The surface covered by this nanobody was a largely hydrophobic patch on an anti-sigma factor antagonist from Chlamydiota, built from helices and bordered by more polar loops. The structures and all effects on binding described here came from prediction, so they are presumably reasonable guesses rather than measurements.

Target sequence: MALMEGAIEISEEQEHGILIFHIKGRLDAISSPKAEKKIFEKINDGHYKLLMDFSEVSYLSSAGMRMLLSTSKKLKAFSGKLVLCCVTPNVMDVLKMSGFDHVLEITTSKELALSAFH

Starting nanobody: DVQLVESGGGLVQPGGSLRLSCAASGFTFSIDIMGWFRQAPGKEREFIGSIIRFLGAIFYAVSEKGRFTISRDNSKNTLYLQMNSLRPEDTAVYYCAALSFPSGSSHSYYWGQGTLVTVSS

Co-folded model of the target and the binder:
């Protein structure tokens, strides 16, 4: 089907009350709203400790950046927390250039990210 | 043909103020993010703050809150950094940076050559 542009794979797991999203692909203008909807549904269901595994995220657009901030803001409203881990160099450059690494909690490993929720 | 040119650096006494400018030219597409960074001798480059057009937002590093103000003149495509209550620790080369998303598959980064700010009595 013609969904190759903006295609993304998201899988979930839970570990000690932390919901982990494994994101694969591109967070662009098409995929980012879809990812946001899925994530927001989980937050609305009571999941307030979210870890996003960015190890397979190859591109982050303006729409993706908007989604990250909106997710962080929504979690904060529920006294929750968003942590990103394993961000690839190209995506990290975008986050650092924008200053998002001062707004979002980012760790180099899943283990460090999990410990950030203690 | 794409250029970011910083100006306004110089020698200032502790407690003084400086206003830095960054003029952007040669861009054929929108600049989505503009920001200020600095690098002191022997230290890594440090984020000061950024304007993010698609969010309508300005972000600052926590350590600089209240002393530095970032603004942009849309008519001149110029970014400003107003620095007040300057301290010797603010001595650094100050850089302007820009980021654009001209295609859906890559990021375009641009850096100025920097302007030196020296805070000393």
């Amino acid at each position: 089907m013609a969904l190759m542009e903006g295609a993304i794979e998201i899988s979930e797991e839970q570990e000690h009350g932390i919901l982990i999203f494994h994101i694969k692909g591109r967070l662009d203008a098409i995929s980012s709203p879809k990812a946001e909807k899925k994530i927001f549904e989980k937050i609305n269901d009571g999941h307030y400790k979210l870890l996003m595994d960015f190890s397979e995220v190859s591109y982050l657009s303006s729409a993706g950046m908007r989604m990250l901030l909106s997710t962080s803001k929504k979690l904060k409203a529920f006294s929750g927390k968003l942590v990103l881990c394993c961000v690839t160099p190209n995506v990290m450059d975008v986050l650092k250039m924008s200053g998002f690494d001062h707004v979002l909690e980012i760790t180099t490993s899943k283990e460090l990210a999990l410990s950030a929720f203690h | 043909d794409v250029q970011l040119v910083e100006s306004g650096g110089g020698l200032v006494q502790p407690g003084g103020s400086l206003r830095l400018s960054c003029a952007a030219s040669g861009f054929t597409f929108s600049i989505d993010i503009m920001g200020w960074f600095r690098q002191a001798p022997g230290k890594e480059r440090e984020f000061i703050g950024s304007i993010i057009r698609f969010l309508g937002a300005i972000f600052y590093a926590v350590s600089e809150k209240g002393r530095f103000t970032i603004s942009r003149d849309n008519s001149k495509n110029t970014l400003y950094l107003q620095m007040n209550s300057l301290r010797p620790e603010d001595t650094a080369v100050y850089y302007c940076a820009a980021l654009s998303f001209p295609s859906g598959s890559s990021h375009s980064y641009y850096w100025g050559q920097g302007t030196l700010v020296t805070v000393s009595s």

Numbering runs sequentially along each chain, not by an antibody scheme. At the start, target Met97 lay against binder Phe37 and Trp111 from the framework and Ala97, Leu99 and Tyr109 from CDR3. Binder Ile33 and Phe47 met target Ser98, CDR2 covered the area around target Met65 and Phe100, and CDR3 reached out to target Arg26 and Tyr59. Each mutant was made from the best design so far, the template.

For the S50D+F59H+F101P+S106A mutant, predicted binding deteriorated sharply. In the template, Ser50 hydrogen-bonded to the backbone of target Ser98, Phe59 rested on target Phe100 and Val103, and Phe101 covered target Ser61, Ser62, Met65 and Val94. Binder Ser106 only grazed the target. The mutant could not be placed reliably, perhaps because it gave up two hydrophobic rings and put a charge beside the target backbone.

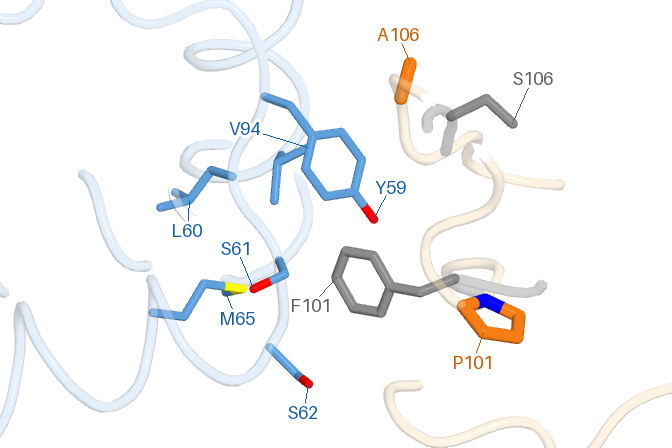
F101P and S106A laid onto the template's pose near target Tyr59, Ser62, Met65 and Val94, with old side chains gray, new ones orange and target residues blue. These views use one predicted model apiece and draw its polar contacts as dashes; the text goes by what most predictions agree on, which may be fewer bonds.

The binder carrying I52F+S103R was predicted to fall far short of the template. In CDR2, Phe52 kept the isoleucine's contact with target Phe100 and added Met65, while binder position 103 stayed off the target. Other contacts shifted: some were gained, but binder Phe47, Phe54 and Leu55 lost target Ser98, Met65 and Phe100, respectively. The larger ring may have crowded its neighbours.

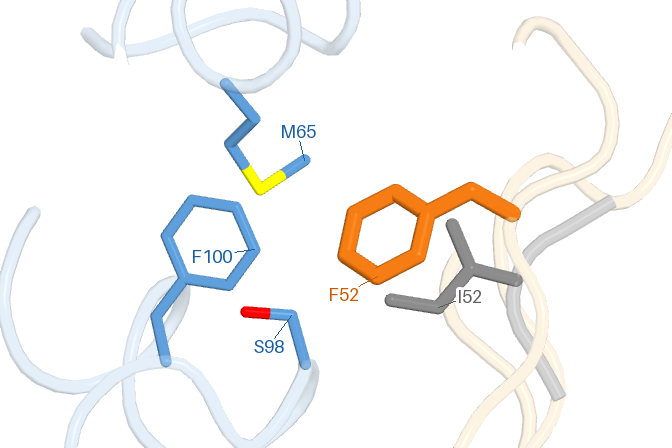
I52F beside target Met65, Ser98 and Phe100.

With L99V+G104E+S106W+H107A, all in CDR3, modelled affinity was lowered. The shorter Val99 lost target Val94, as did binder Phe101, and Ala107 only brushed the surface. Hydrogen bonds to target Arg26 and Leu60 disappeared, although the backbone of binder Trp106 found target Tyr59. Thinner coverage of Val94 was one plausible cause.

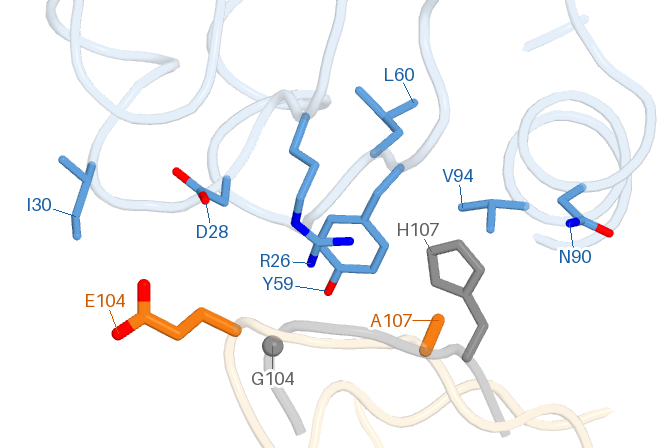
G104E and H107A near target Arg26, Tyr59, Leu60 and Val94.

The computed verdict on I33V+F54K+L55V+S106G was greatly reduced binding. Val33 in CDR1 no longer reached target Met65, Lys54 made no lasting contact where phenylalanine had covered target Ser62 and Met65, and Val55 kept target Arg66 but lost Leu69 and Phe100. Binder Gly106 gained a backbone hydrogen bond while other CDR3 contacts loosened. Stripping hydrophobic bulk from the helical face probably hurt.

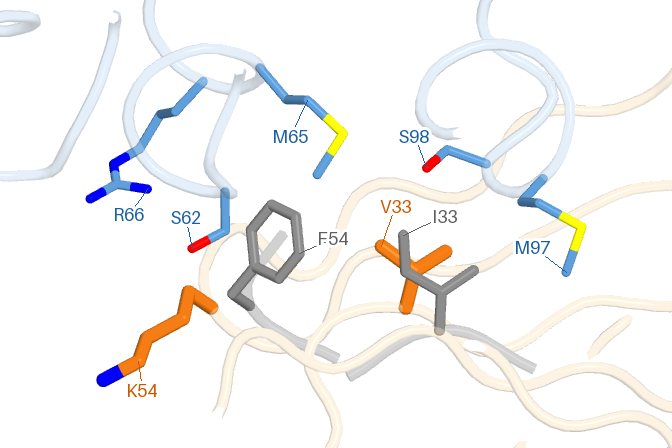
I33V and F54K near target Ser62, Met65, Arg66 and Ser98.

Following I52L, the complex showed essentially unchanged predicted binding. Binder Leu52 still touched target Phe100 and, along with binder Ser50, now pressed on target Ser98, whereas binder Leu55 slipped off Phe100. An aliphatic side chain of the same size apparently made an even trade, and the template kept isoleucine.

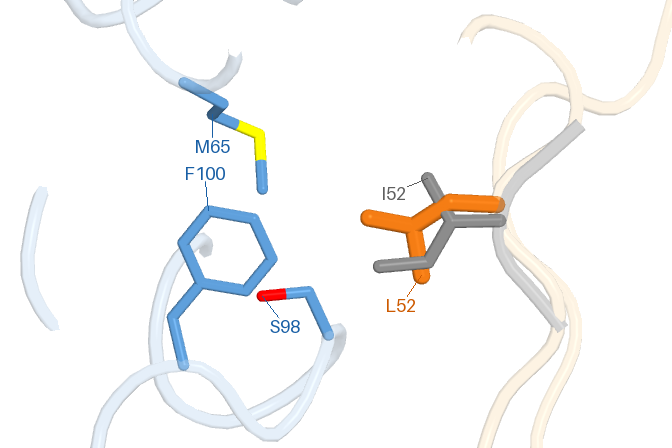
I52L beside target Met65, Ser98 and Phe100.

The affinity of S50R+F54S+A97S+Y110N was estimated to be far below the template's. No trustworthy arrangement of the complex emerged, leaving only the old contacts as clues. A long, charged arginine replaced the serine bonded to target Ser98, the ring over target Met65 was removed, and a hydroxyl was put beside target Met97. Any of these could have been costly; binder Tyr110 had made no stable contact.

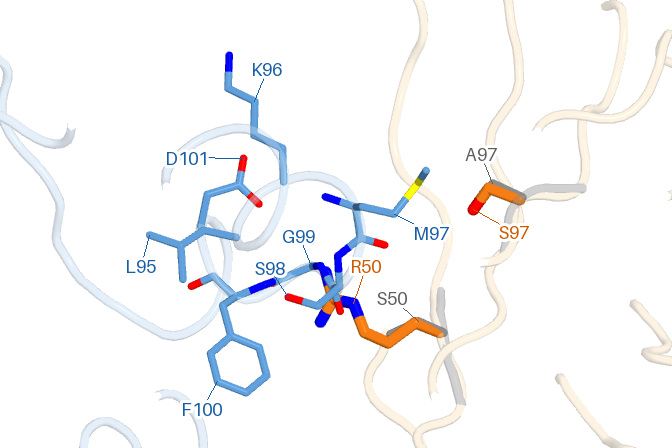
S50R and A97S laid onto the template's pose near target Met97, Ser98, Gly99 and Phe100.

For S50T+F101Q, binding was expected to deteriorate severely, and the binder's position on the target was uncertain. Threonine kept the hydroxyl but added a methyl group near the backbone of target Ser98, while glutamine put a polar amide where a ring had covered target Met65 and Val94. Crowding and lost hydrophobic packing were both plausible and could not be separated.

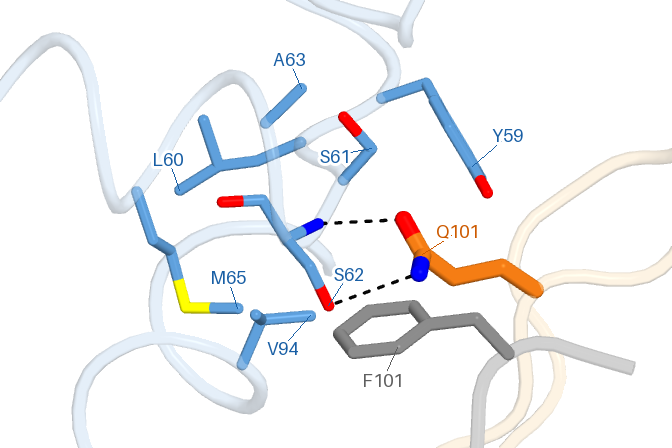
F101Q near target Ser61, Ser62, Met65 and Val94.

Carrying Y109W, the binder underperformed the template in modelled binding. This CDR3 tyrosine had leaned on target Met97, and tryptophan extended the contact to Asp93 and Val94 on the same helix. The broader contact did not explain the loss, though the bulky indole may have fitted awkwardly.

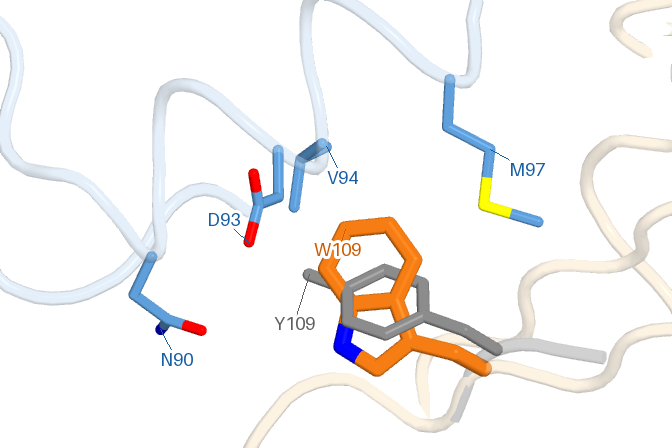
Y109W beside target Asp93, Val94 and Met97.

With Y109F, predicted affinity was raised, and this mutant became the template. Binder Phe109 lay against target Asp93, Val94 and Met97, just as tryptophan had, so the identity of the partners could not be the whole story. A plain phenyl ring presumably settled against the helix without a hydroxyl to bury or an indole to accommodate.

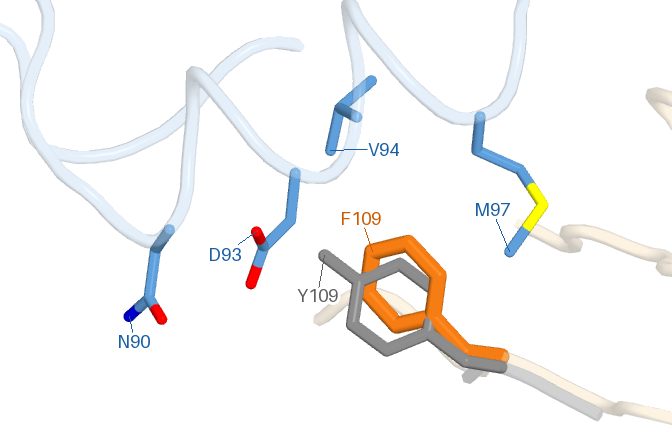
Y109F beside target Asp93, Val94 and Met97.

The verdict on S105Y+H107Y was little change in computed binding, and neither mutation was adopted. Tyr105 reached target Met4 and formed a backbone hydrogen bond to target Arg26, which serine had only skimmed. Tyr107 preserved the histidine's contacts and added packing against target Leu60 and Asn90. Extra contact along this edge brought no evident benefit.

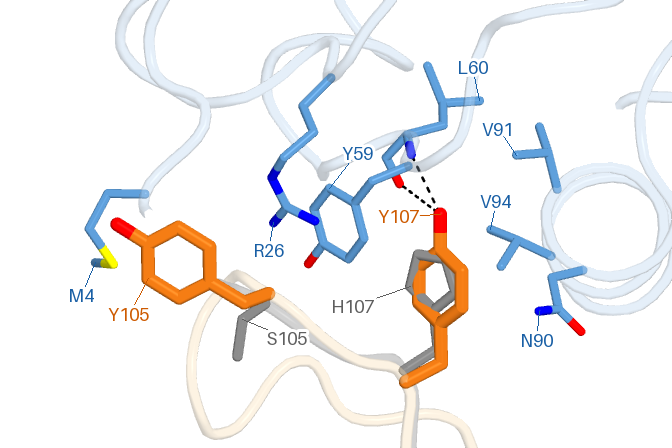
H107Y and S105Y near target Met4, Arg26, Tyr59, Leu60 and Asn90.

Following F54Y, the modelled complex showed impaired binding. The template's Phe54 covered target Ser62 and Met65, with its backbone bonded to target Arg66. Tyrosine still touched Ser62 and hydrogen-bonded to Arg66, but left Met65 to lie against target Ala63 and Arg66. The hydroxyl seemingly drew the ring away from a useful methionine contact.

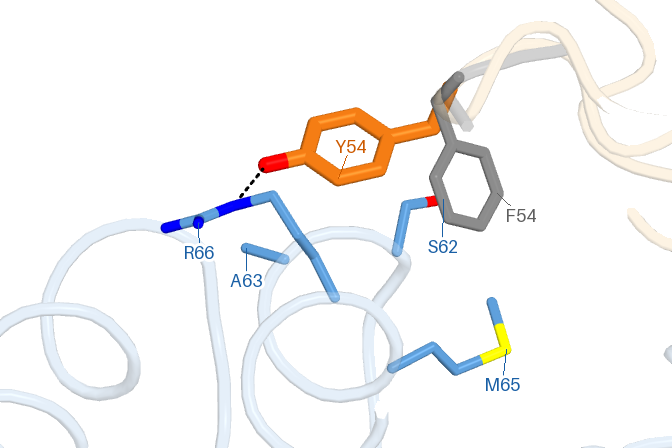
F54Y beside target Ser62, Ala63, Met65 and Arg66.

The G104P+S105R+S106G+H107P mutant's affinity was estimated to be lower than the template's. Pro104 retained the backbone bond to target Arg26, while Arg105 and Gly106 offered little contact. Pro107 stayed on target Tyr59 and Val94 but lacked the histidine's bond to target Leu60. Two prolines may have constrained CDR3 unfavourably, though no single mutation could be blamed.

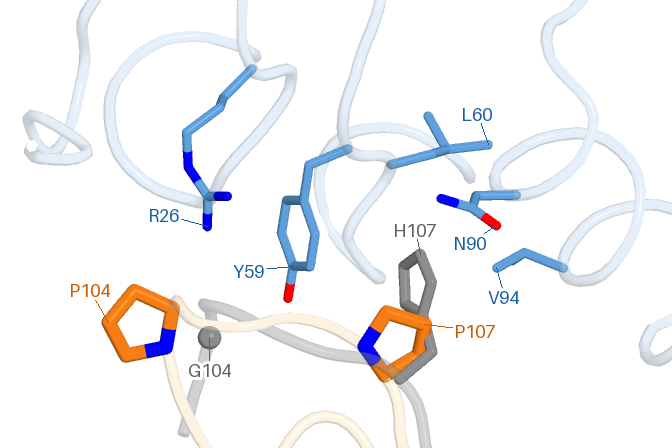
H107P and G104P near target Arg26, Tyr59, Leu60 and Val94.

For R53I+H107P, predicted binding weakened. Neither residue at binder position 53 engaged the target steadily, and Pro107 again lacked the bond to target Leu60. Binder Gly104 also let go of target Arg26, while the backbone of binder Ser105 bonded to target Tyr59. This suggested that proline had rearranged the loop, although an indirect effect of R53I remained possible.

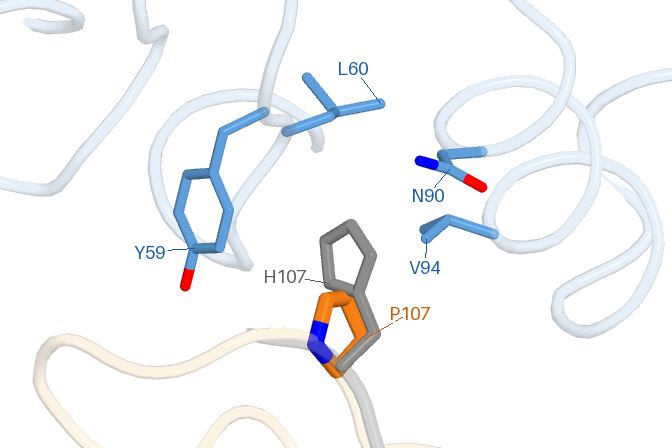
H107P beside target Tyr59, Leu60, Asn90 and Val94.

The binder carrying A57L+F59M+S105Y+S106F was predicted to outperform the template, and all four mutations were carried forward. In CDR2, Leu57 just reached target Leu69, and Met59 kept target Val103 while giving up Phe100. In CDR3, the Tyr105 backbone bonded to target Arg26, Phe106 grazed target Arg26 and Tyr59, and His107 gained a hydrogen bond to target Asn90. These modest shifts did not reveal which mutation mattered.

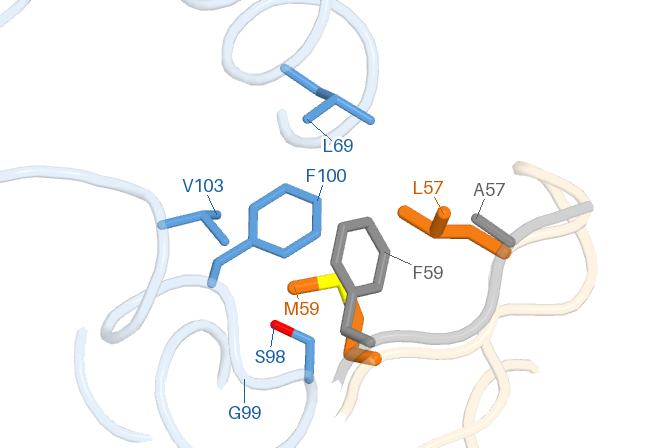
F59M and A57L near target Leu69, Phe100 and Val103.

With P102G+H107S, modelled affinity was raised, making this the new template. Binder position 102 had no steady contact before or after. Ser107 gave up the histidine's hydrogen bonds to target Leu60 and Asn90 and most of its packing, while binder Phe101 regained a contact with target Met65. The loop may have relaxed and seated that ring better; in this setting, at least, the histidine's bonds were dispensable.

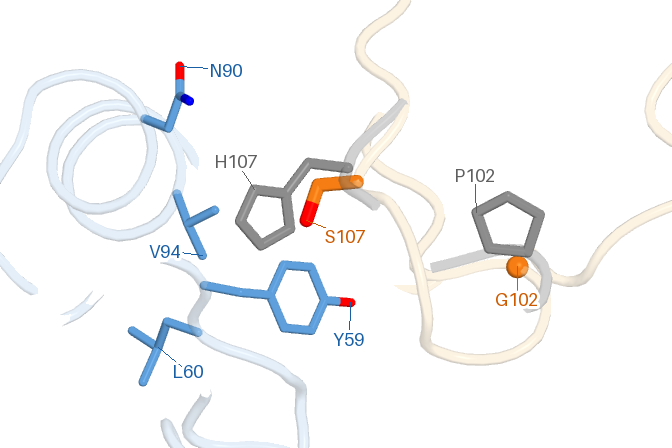
H107S and P102G with target Tyr59, Leu60, Asn90 and Val94.

The computed verdict on Y105S was roughly unchanged binding, so the template kept tyrosine. Serine lost the packing and hydrogen bond with target Glu5 but preserved the backbone bond to target Arg26. The side chain at this position appeared to contribute little.

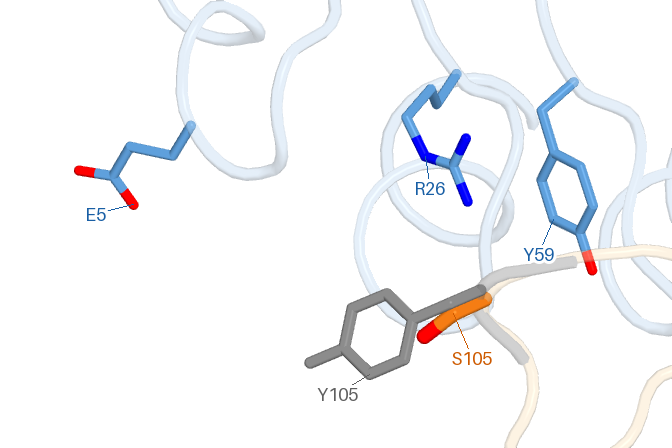
Y105S near target Glu5, Arg26 and Tyr59.

Following L55Y+L99I+F106I+F109D, predicted binding was badly impaired, and no dependable binding mode was found. In the template, Leu55 touched target Arg66 and Phe100, Phe106 was peripheral, and Leu99 and Phe109 both covered target Val94 and Met97. Asp109 was a natural suspect, replacing a ring with a negative charge near target Asp93, but it was not tested alone.

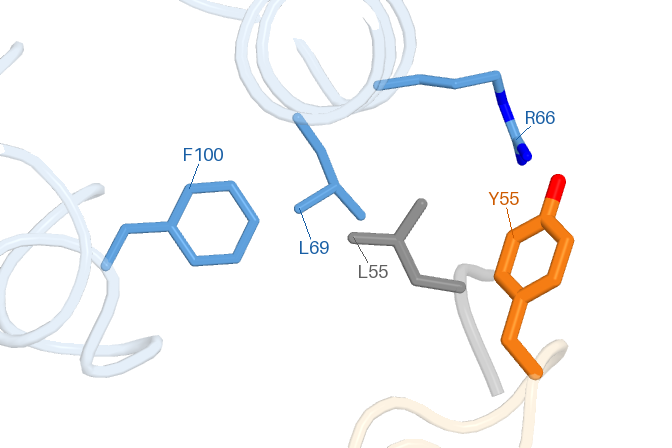
L55Y laid onto the template's pose beside target Arg66, Leu69 and Phe100.

The affinity of F54N+A98Y+F101L+G104W was estimated to be much lower than the template's. Asn54 and Leu101 both lost target Met65, which the two phenylalanines had covered, and Tyr98 only skimmed target Met97. Trp104 lay against target Arg26 without the glycine's backbone bonds to Arg26 and Tyr59. Uncovering the methionine and losing those bonds probably outweighed the new contacts made elsewhere by CDR2.

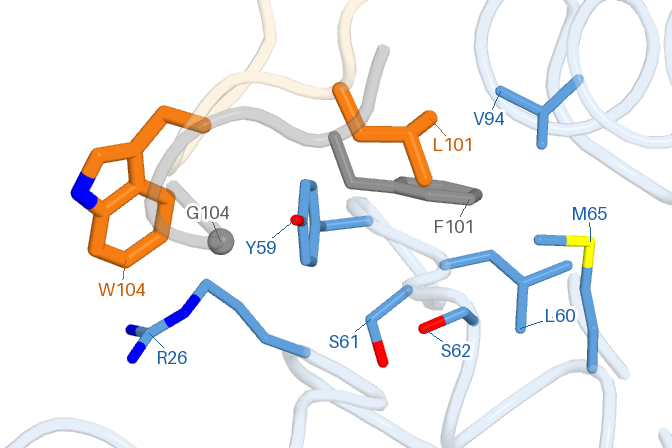
F101L and G104W near target Arg26, Tyr59, Met65 and Val94.

For F54L+L55W, binding was expected to deteriorate steeply. Leu54 left target Met65, lost the backbone bond to target Arg66 and hardly reached target Ser62. Trp55 spread across target Met65, Arg66, Leu69 and Phe100, but binder Ser50 and Ile52 stopped pressing on target Ser98. Bulk at position 55 apparently could not replace the ring at 54 and may have displaced CDR2.

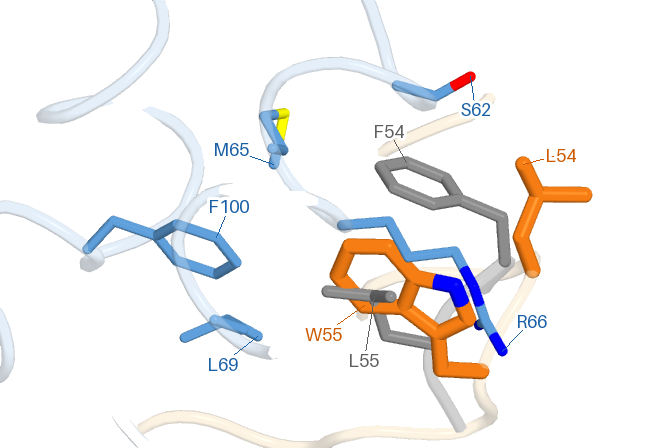
L55W and F54L near target Ser62, Met65, Arg66, Leu69 and Phe100.

The best design overall carried A57L+F59M+P102G+S105Y+S106F+H107S+Y109F. It was predicted to bind far better than the starting nanobody, with a confidently modelled interface.

Final sequence: DVQLVESGGGLVQPGGSLRLSCAASGFTFSIDIMGWFRQAPGKEREFIGSIIRFLGLIMYAVSEKGRFTISRDNSKNTLYLQMNSLRPEDTAVYYCAALSFGSGYFSSFYWGQGTLVTVSS

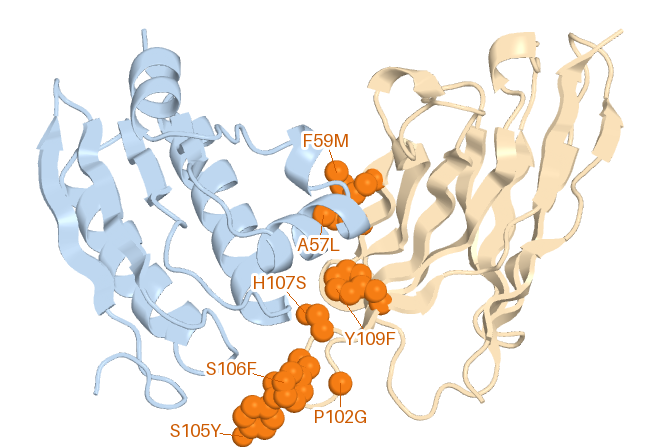
The whole final complex, with the target pale blue, the binder pale orange and side chains that differ from the start as orange spheres.

The predictions favored a binder that covered the target's helices with closely fitted hydrophobic side chains. Around target Met97 and Val94, this meant binder Phe37, Ala97, Leu99 and Trp111, with phenylalanine preferred to tyrosine or tryptophan at 109. Around target Met65, it meant binder Ile33, Phe54 and Phe101; every mutant replacing either ring fared worse, though only position 54 was tested alone. Near target Ser98 and Phe100, the favored designs kept binder Phe47, a small hydrogen-bonding serine at 50, and medium aliphatic residues at 52 and 55.

Along target Arg26 and Tyr59, the predictions favored backbone hydrogen bonds from binder Gly104 and residue 105, and allowed more freedom in the side chains at 105 to 107, with Gly102 and Ser107 doing well as a pair. They argued against charged or polar replacements in the hydrophobic centre, large aromatics at binder positions 52 and 55, and proline at 107, although most of those warnings came from combined mutations.